Mutational analysis of a nanobody designed against Immunity protein 10

The target was Immunity protein 10 from Paenibacillus.

Target sequence: MKTLLHANFLYAQIDEEIDVLMIGFADDEFDTQEYILLQKTLNPNEEDMEAGFDKVHITYNGESQSLYGGIKKFVVTRNRIEIILNEEASEILNSQAVIEINYDQDKTDINEFQNYFIQLFSNEKDVYYFDF

Starting nanobody, numbered sequentially rather than by an antibody scheme: EVQLVESGGGLVQPGGSLTLSCAASGSSISTYTMAWYRQAPGKKRELVAGILRNGGTLRMDSVKGRFTISRDNAKNSVYLQMNSLRAEDTAVYYCAASRGFFTPPDYWGQGTLVTVSS

Predicted structure:
């Protein structure tokens, strides 16, 4: 069983002043009812790393459903992304262990996001997969 | 058209707390994504936290969970609760209204200064 997000709006930005990478998936750009936000501090200091703040931060529909870490696999295909979570993460996010983000490949060229995904998981080698 | 006025800024010691308020007038904020931005001297203005029209919230990783945004559409107001304040939080804080998820704001307040200093 999966949690489904139909993403009609995808967003990615690096804020170079604070070195934060942000990637967002939303059901609607203007009347958003569901979304996922992925964030990472790209140059964490030693205190951040000791606290686990160097890991990907994931939010699902609100700050009460967010955590650092917990992503086991992140699999990107032409028309969907599958996020496989550990048990703690699925409980905190109030989601199924697999989240499927669907996007229309005719409207979204997911290849444009590939460099952002690589940076997001640069220190977690066995998590990110690109499967075309 | 929406006019936004921030209040609640001031001087606070490190580790302290403040609540910022943003009062809107002219039109209802109920159809807007509301956000707080901040600008420290010599830096670009950065998004701090946002709240969607349905109440869903987001926060930038730079504040490490210390800030909480909320809205009260009946009072046409938005709030930012800031806890565990640090010197690097010193900035002018701006309330902003936009039409969508991460779309550029259409309206900005004039800002309220927060100084974190011993």
């Amino acid at each position: 069983m999966k949690t489904l997000l139909h993403a009609n709006f995808l967003y990615a930005q690096i804020d170079e002043e604070i070195d934060v990478l942000m990637i967002g998936f939303a059901d609607d750009e203007f009347d958003t009812q569901e979304y996922i936000l992925l964030q990472k501090t790209l140059n964490p200091n030693e205190e951040d790393m000791e606290a686990g703040f160097d890991k990907v931060h994931i939010t699902y529909n609100g700050e009460s459903q967010s955590l650092y870490g917990g992503i086991k696999k992140f699999v990107v295909t032409r028309n969907r992304i599958e996020i496989i979570l550990n048990e703690e993460a699925s409980e905190i996010l109030n989601s199924q262990a697999v989240i499927e983000i669907n996007y229309d490949q005719d409207k979204t060229d997911i290849n444009e996001f590939q460099n952002y995904f690589i940076q997001l998981f640069s220190n977690e080698k066995d998590v990110y997969y690109f499967d075309f | 058209e929406v006019q936004l006025v921030e209040s609640g800024g001031g001087l606070v010691q490190p580790g302290g707390s403040l609540t910022l308020s943003c009062a809107a007038s002219g039109s209802s904020i109920s159809t807007y994504t509301m956000a707080w931005y901040r600008q420290a001297p010599g830096k670009k203005r950065e998004l701090v936290a946002g709240i969607l029209r349905n109440g869903g919230t987001l926060r930038m990783d730079s504040v490490k969970g210390r800030f909480t945004i909320s809205r009260d559409n009946a009072k046409n107001s938005v709030y930012l609760q800031m806890n565990s304040l640090r010197a690097e939080d010193t900035a002018v804080y701006y309330c902003a209204a936009s039409r969508g998820f991460f779309t550029p704001p259409d309206y900005w307040g004039q800002g309220t200064l927060v100084t974190v200093s011993s």

All structures and binding outcomes described here were computational predictions, not experimental measurements.

1. The first mutant combined N54→Q in CDR2 with F101→R in CDR3. N54 had hydrogen-bonded to target Q33, while F101 had packed against target F9, A26 and Y35 and paired backbones with E29. Relative to the starting design, which served as the baseline, predicted binding was far worse. No reliable pose emerged. A charge among nonpolar side chains was a plausible cause, although the mutations were not separated.

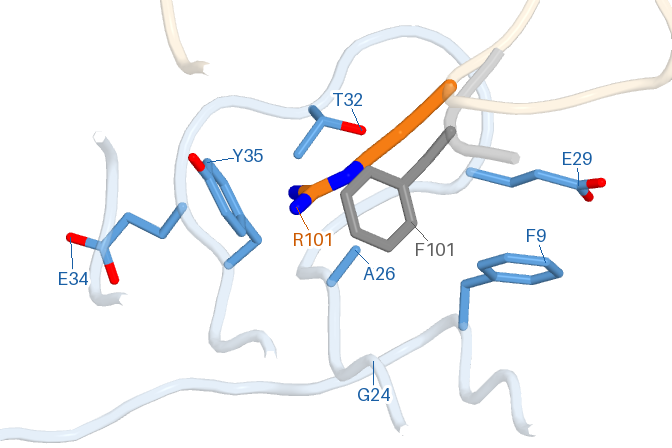
F101→R laid onto the baseline pose, with the old side chain gray, the new one orange and target residues, including F9, A26 and Y35, blue. In every panel, a dashed line is a polar contact in that particular model; a bond that most other predictions lack is treated as absent in the text.

2. T57→M was paired with F102→I. T57 had hydrogen-bonded to target Y35 through its backbone and to the E63 backbone through its hydroxyl; F102 had rested on target Y11, M22 and L37. Given these mutations, the model expected diminished binding. The complex was too uncertain to show whether the longer methionine or the branched isoleucine was responsible.

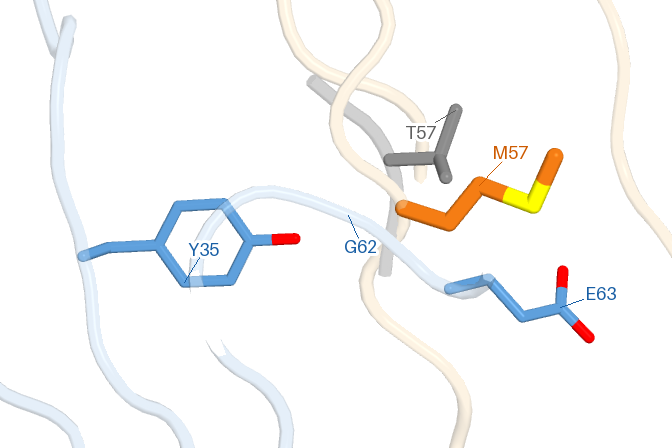
T57→M beside target Y35, G62 and E63.

3. R99→F replaced a CDR3 arginine that lay against target F30. For this binder, the mutation was predicted to hinder binding. No dependable contacts were available to explain this, although a positive side chain may have suited a loop in which target E29 and D31 flank F30.

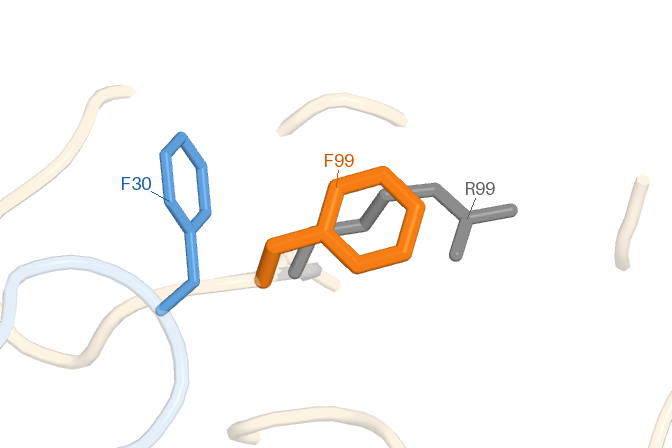
R99→F beside target F30.

4. R99→I and F102→E altered the residues touching, respectively, target F30 and the patch of Y11, M22 and L37. The mutant was computed to bind worse than the baseline and could not be placed with confidence. A carboxylate would probably be costly on that hydrophobic patch, but losing the arginine may also have mattered.

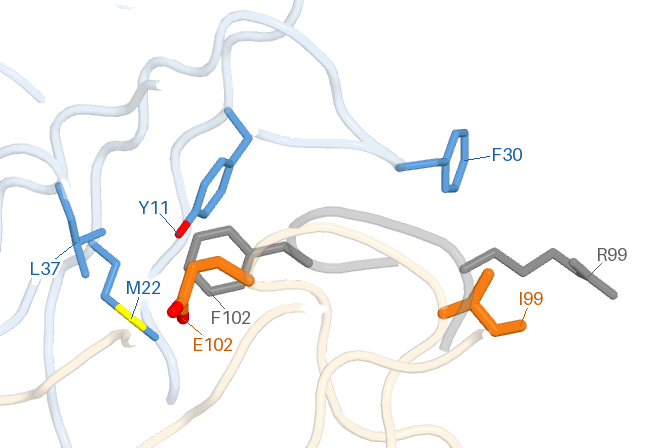
F102→E and R99→I with target Y11, M22, F30 and L37.

5. T57→A removed the hydroxyl that had bonded to the backbone of target E63. The model expected essentially unaltered binding, and the baseline was kept. A57 preserved the main-chain hydrogen bond to target Y35 and paired its backbone with that of E63, suggesting that this position worked mostly through its main chain.

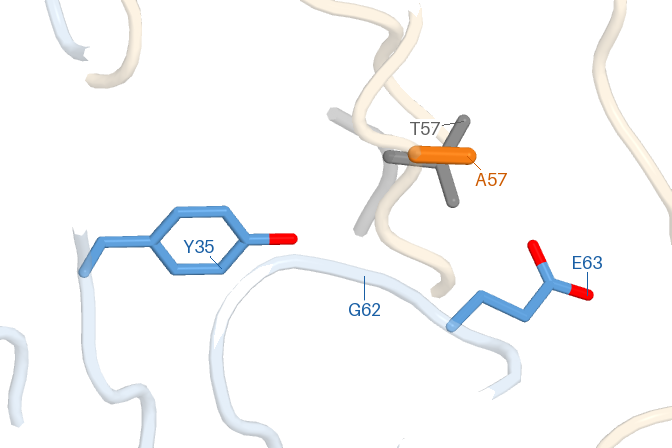
T57→A beside target Y35, G62 and E63.

6. N54→D and R59→D introduced acidic residues into CDR2. N54 had bonded to target Q33, and R59 had formed a salt bridge with target E63 and a main-chain hydrogen bond to Q39. Together they were predicted to hinder binding severely. The pose was unresolved, but repulsion between D59 and target E63 was a reasonable, though not isolated, explanation.

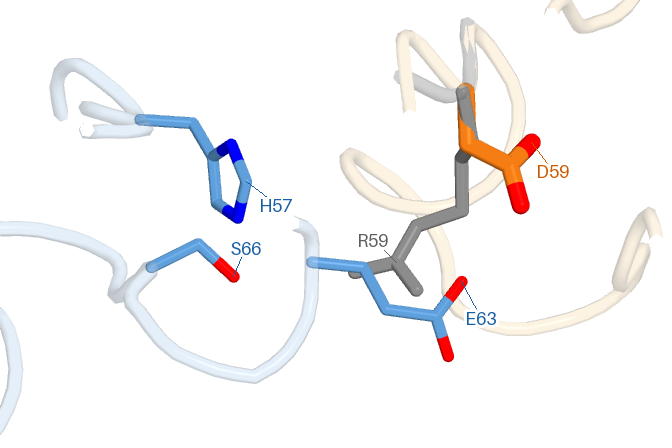
R59→D with target H57, E63 and S66.

7. F101→Y added a hydroxyl to the ring that sat against target F9, A26 and Y35. Compared with the baseline, modelled binding was far worse, with no trustworthy pose. So large a loss from so small an addition suggested a snug, nonpolar site with little room for a polar group at the ring's tip.

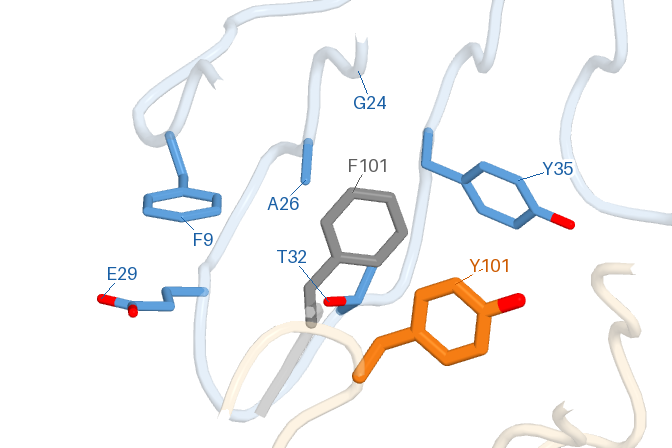
F101→Y among target residues including F9, G24, A26 and Y35.

8. R59→Y exchanged the salt-bridge partner of target E63 for a neutral aromatic residue. Given this mutation, the model expected greatly diminished binding and did not settle on a complex. Arginine's charge and flexible reach, neither of which tyrosine offers, were probably important here.

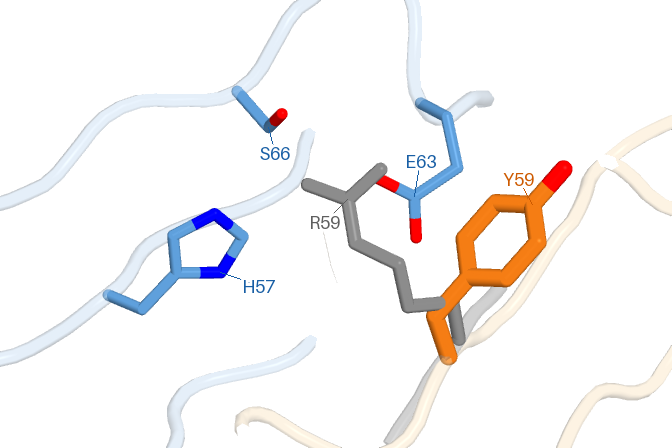
R59→Y laid onto the baseline pose, near target H57, E63 and S66.

9. N54→L replaced the amide that had bonded to the side chain and backbone of target Q33. The mutation was predicted to hinder binding. The resulting geometry was uncertain, but leucine is similar in size and has no hydrogen-bonding side chain, which pointed to the loss of those polar contacts.

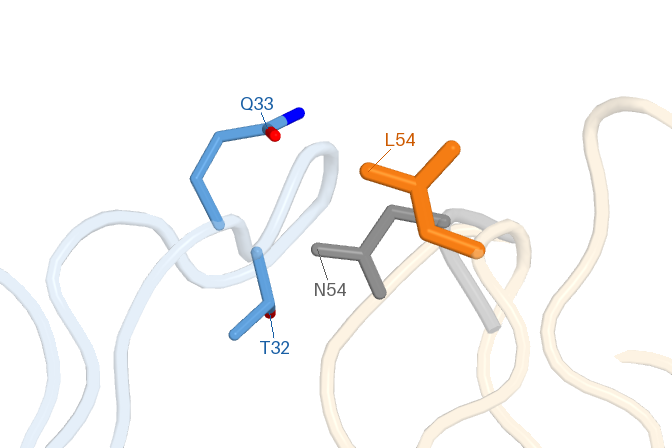
N54→L beside target T32 and Q33.

10. T57→H put an imidazole ring where threonine had bonded to target Y35 and E63. Computed binding was worse than for the baseline, and no reliable arrangement was found. With alanine tolerated and the methionine-containing mutant disfavored, limited space seemed the likeliest reason.

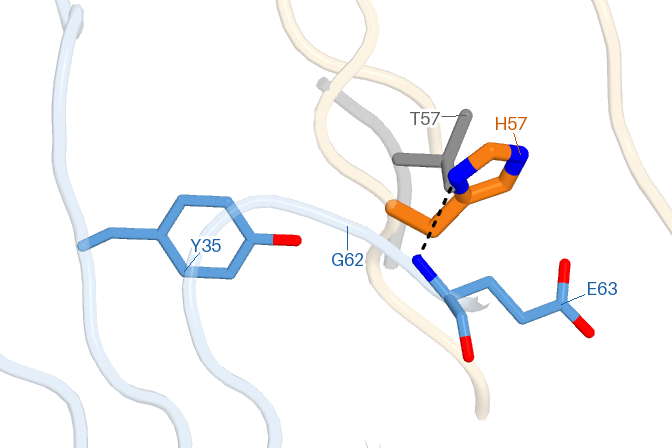
T57→H beside target Y35, G62 and E63.

11. G56→S in CDR2 accompanied F102→L in CDR3. G56 had only grazed target Y35 and N61, whereas F102 had covered target Y11, M22 and L37. Given the pair, the model expected greatly improved binding, and the mutant became the baseline. S56 packed against target Y35 and hydrogen-bonded to the N61 backbone, while L102 retained target Y11 and M22. Elsewhere, binder R53 gained a bond to the target F30 backbone, and binder M60 reached target V20. Serine may have anchored CDR2 and leucine may have eased the fit, but their contributions could not be separated.

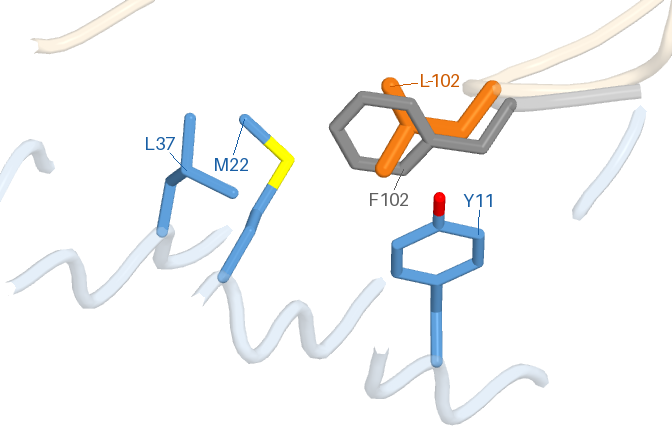
F102→L with target Y11, M22 and L37.

12. T57→A and R59→Y were combined on the new baseline, where T57 bonded to target Y35 and E63, and R59 to target Q39 and E63. For this binder, they were predicted to hinder binding strongly, leaving no dependable pose. The earlier single mutants implicated the loss of arginine and its salt bridge more than the alanine.

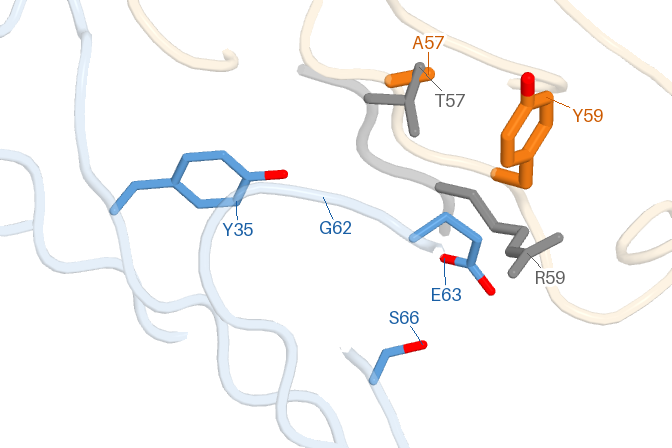
T57→A and R59→Y with target Y35, G62, E63 and S66.

13. R59→Y was next paired with R99→P, replacing the arginines that met target E63 and F30. Against the baseline, predicted binding was far worse, and the binder's placement was unclear. Tyrosine at position 59 may have sufficed for this, although proline could also have distorted CDR3.

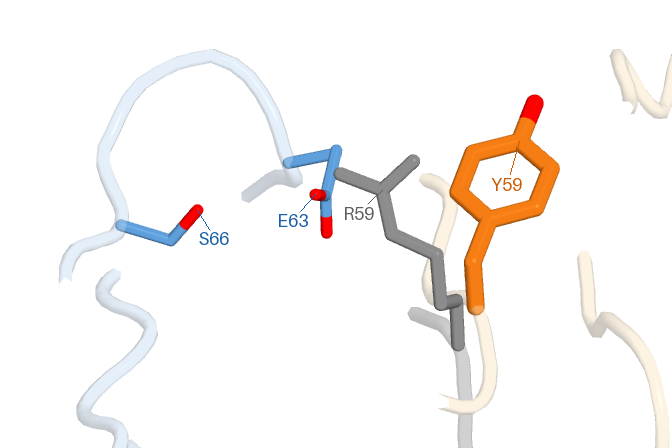
R59→Y beside target E63 and S66.

14. R53→K changed a CDR2 residue that had formed a salt bridge with target D31, packed against it and bonded to the F30 backbone. With this mutation, the model expected improved binding, and it was carried forward. K53 kept the salt bridge and hydrogen bond but not the packing, and binder N54 lost a bond to the target T32 backbone. These contacts did not explain the gain.

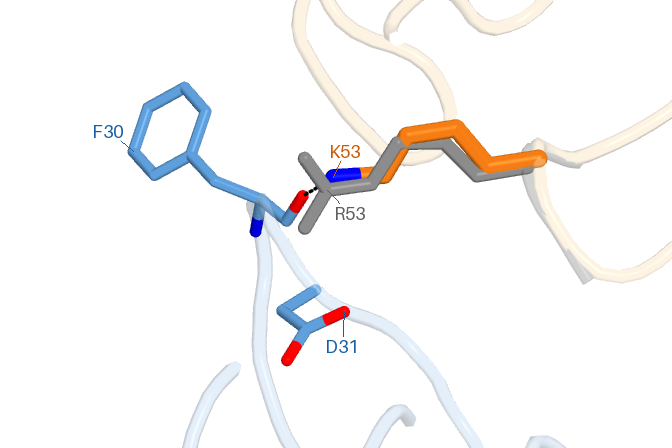
R53→K beside target F30 and D31.

15. L58→F in CDR2 was combined with F101→M. L58 had made only marginal contact with target Y35, L37 and E63, while F101 had pressed against target F9, A26, T32 and Y35. The pair was predicted to help binding, and both mutations entered the baseline. F58 packed against target L37; M101 kept the backbone bond with target E29 and lay against T32, Y35 and L37. Binder S56 gained a hydrogen bond to target Y35 and binder D61 met target V20, while binder K53 lost its bond to the target F30 backbone. Better coverage of target L37, by either new residue or both, may have supplied the advantage.

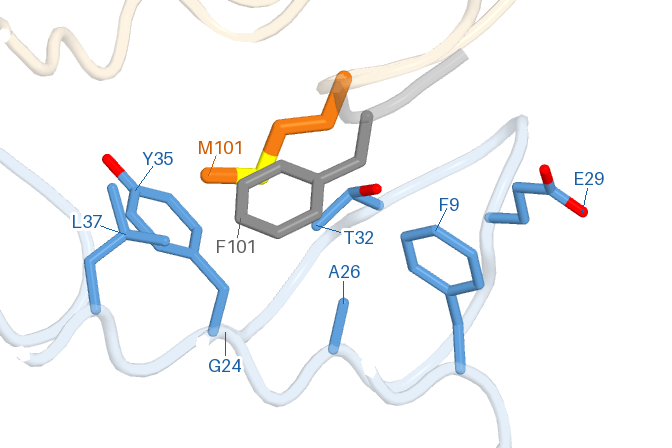
F101→M among target residues including E29, T32, Y35 and L37.

16. K53→L and F58→M replaced the lysine paired with target D31 and the ring resting on target L37. The mutant was computed to bind far worse than the baseline and yielded no credible pose. Leucine could not preserve the salt bridge, a likely cost, though altered packing at position 58 may have added to it.

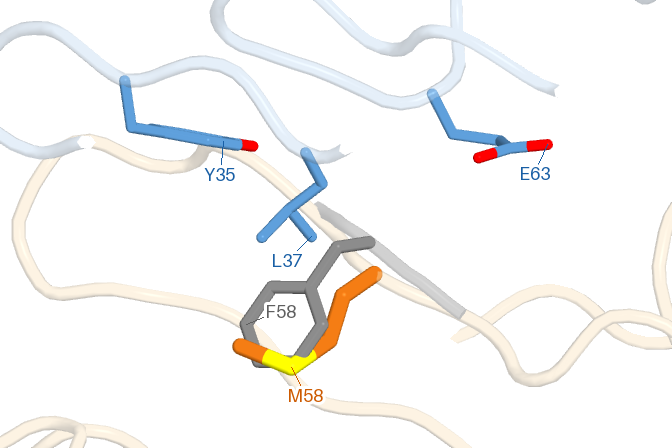
F58→M laid onto the baseline pose, near target Y35, L37 and E63.

17. K53→A and R99→K changed the partners of target D31 and F30, respectively. Given these mutations, the model expected sharply diminished binding. K99 still lay against target F30, whereas A53 made no persistent contact with the target. This suggested that the missing salt bridge was the main cost, although neither mutation was tested alone.

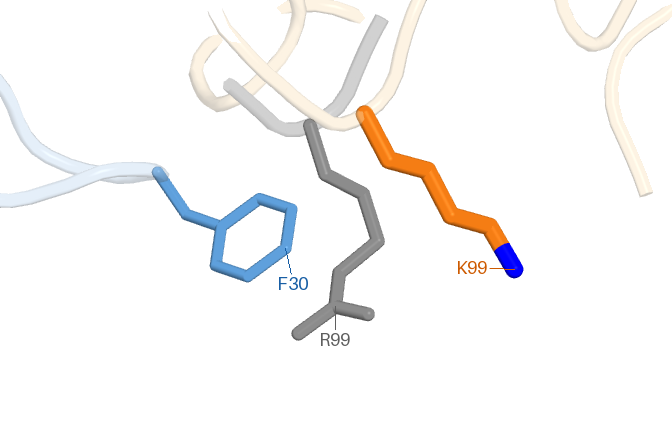
R99→K beside target F30.

18. S56→E was paired with R59→N. S56 had hydrogen-bonded to target Y35, and R59 to target Q39, H57 and Y68 alongside its salt bridge with E63. For this binder, the pair was predicted to hinder binding greatly. E56 lay against target N61 and G62, and binder K53 regained its bond to the target F30 backbone. N59 made main-chain bonds to target Q39 and E63 but lacked the salt bridge and the bonds to H57 and Y68. Those losses, or the added negative charge near target E63, probably accounted for the result.

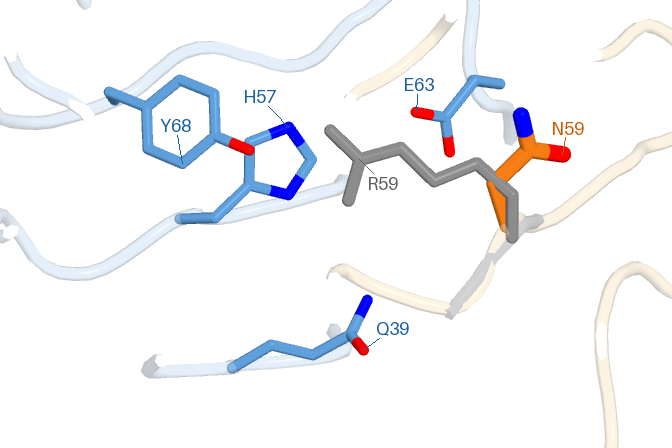
R59→N with target Q39, H57, E63 and Y68.

The best design overall was mutant 15, which carried R53→K, G56→S, L58→F, F101→M and F102→L and was predicted to bind far better than the starting nanobody.

Final sequence: EVQLVESGGGLVQPGGSLTLSCAASGSSISTYTMAWYRQAPGKKRELVAGILKNGSTFRMDSVKGRFTISRDNAKNSVYLQMNSLRAEDTAVYYCAASRGMLTPPDYWGQGTLVTVSS

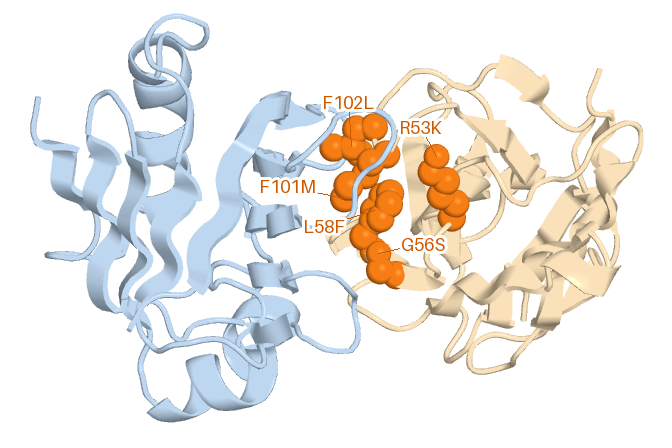
The whole final complex, with the target pale blue, the binder pale orange and side chains that differ from the start as orange spheres.

The predictions favored a CDR2 that combined main-chain hydrogen bonds with positive charges facing the target's acids: lysine at binder position 53 for target D31, and arginine at 59 for target E63. They also preferred a small residue at 57, either threonine or alanine, and asparagine over leucine at 54, although that residue had no clear contact in the final complex. Serine at 56 and phenylalanine at 58, meeting target Y35 and L37, were each favored as part of a pair.

In CDR3, the predictions favored arginine at 99 against target F30 and nonpolar side chains at 101 and 102. The best design placed methionine against target Y35 and L37 and leucine against target Y11 and M22, again from paired mutations. Binder L52, T103 and framework residues, notably M60, D61 and K64, also carried the modelled interface but were never varied. The clearest things to avoid for predicted binding were tyrosine at 59 or 101, followed by histidine at 57 and phenylalanine at 99. Paired mutants argued, less directly, against a neutral residue at 53, an acid at 56 or 59, and a charge at 101 or 102.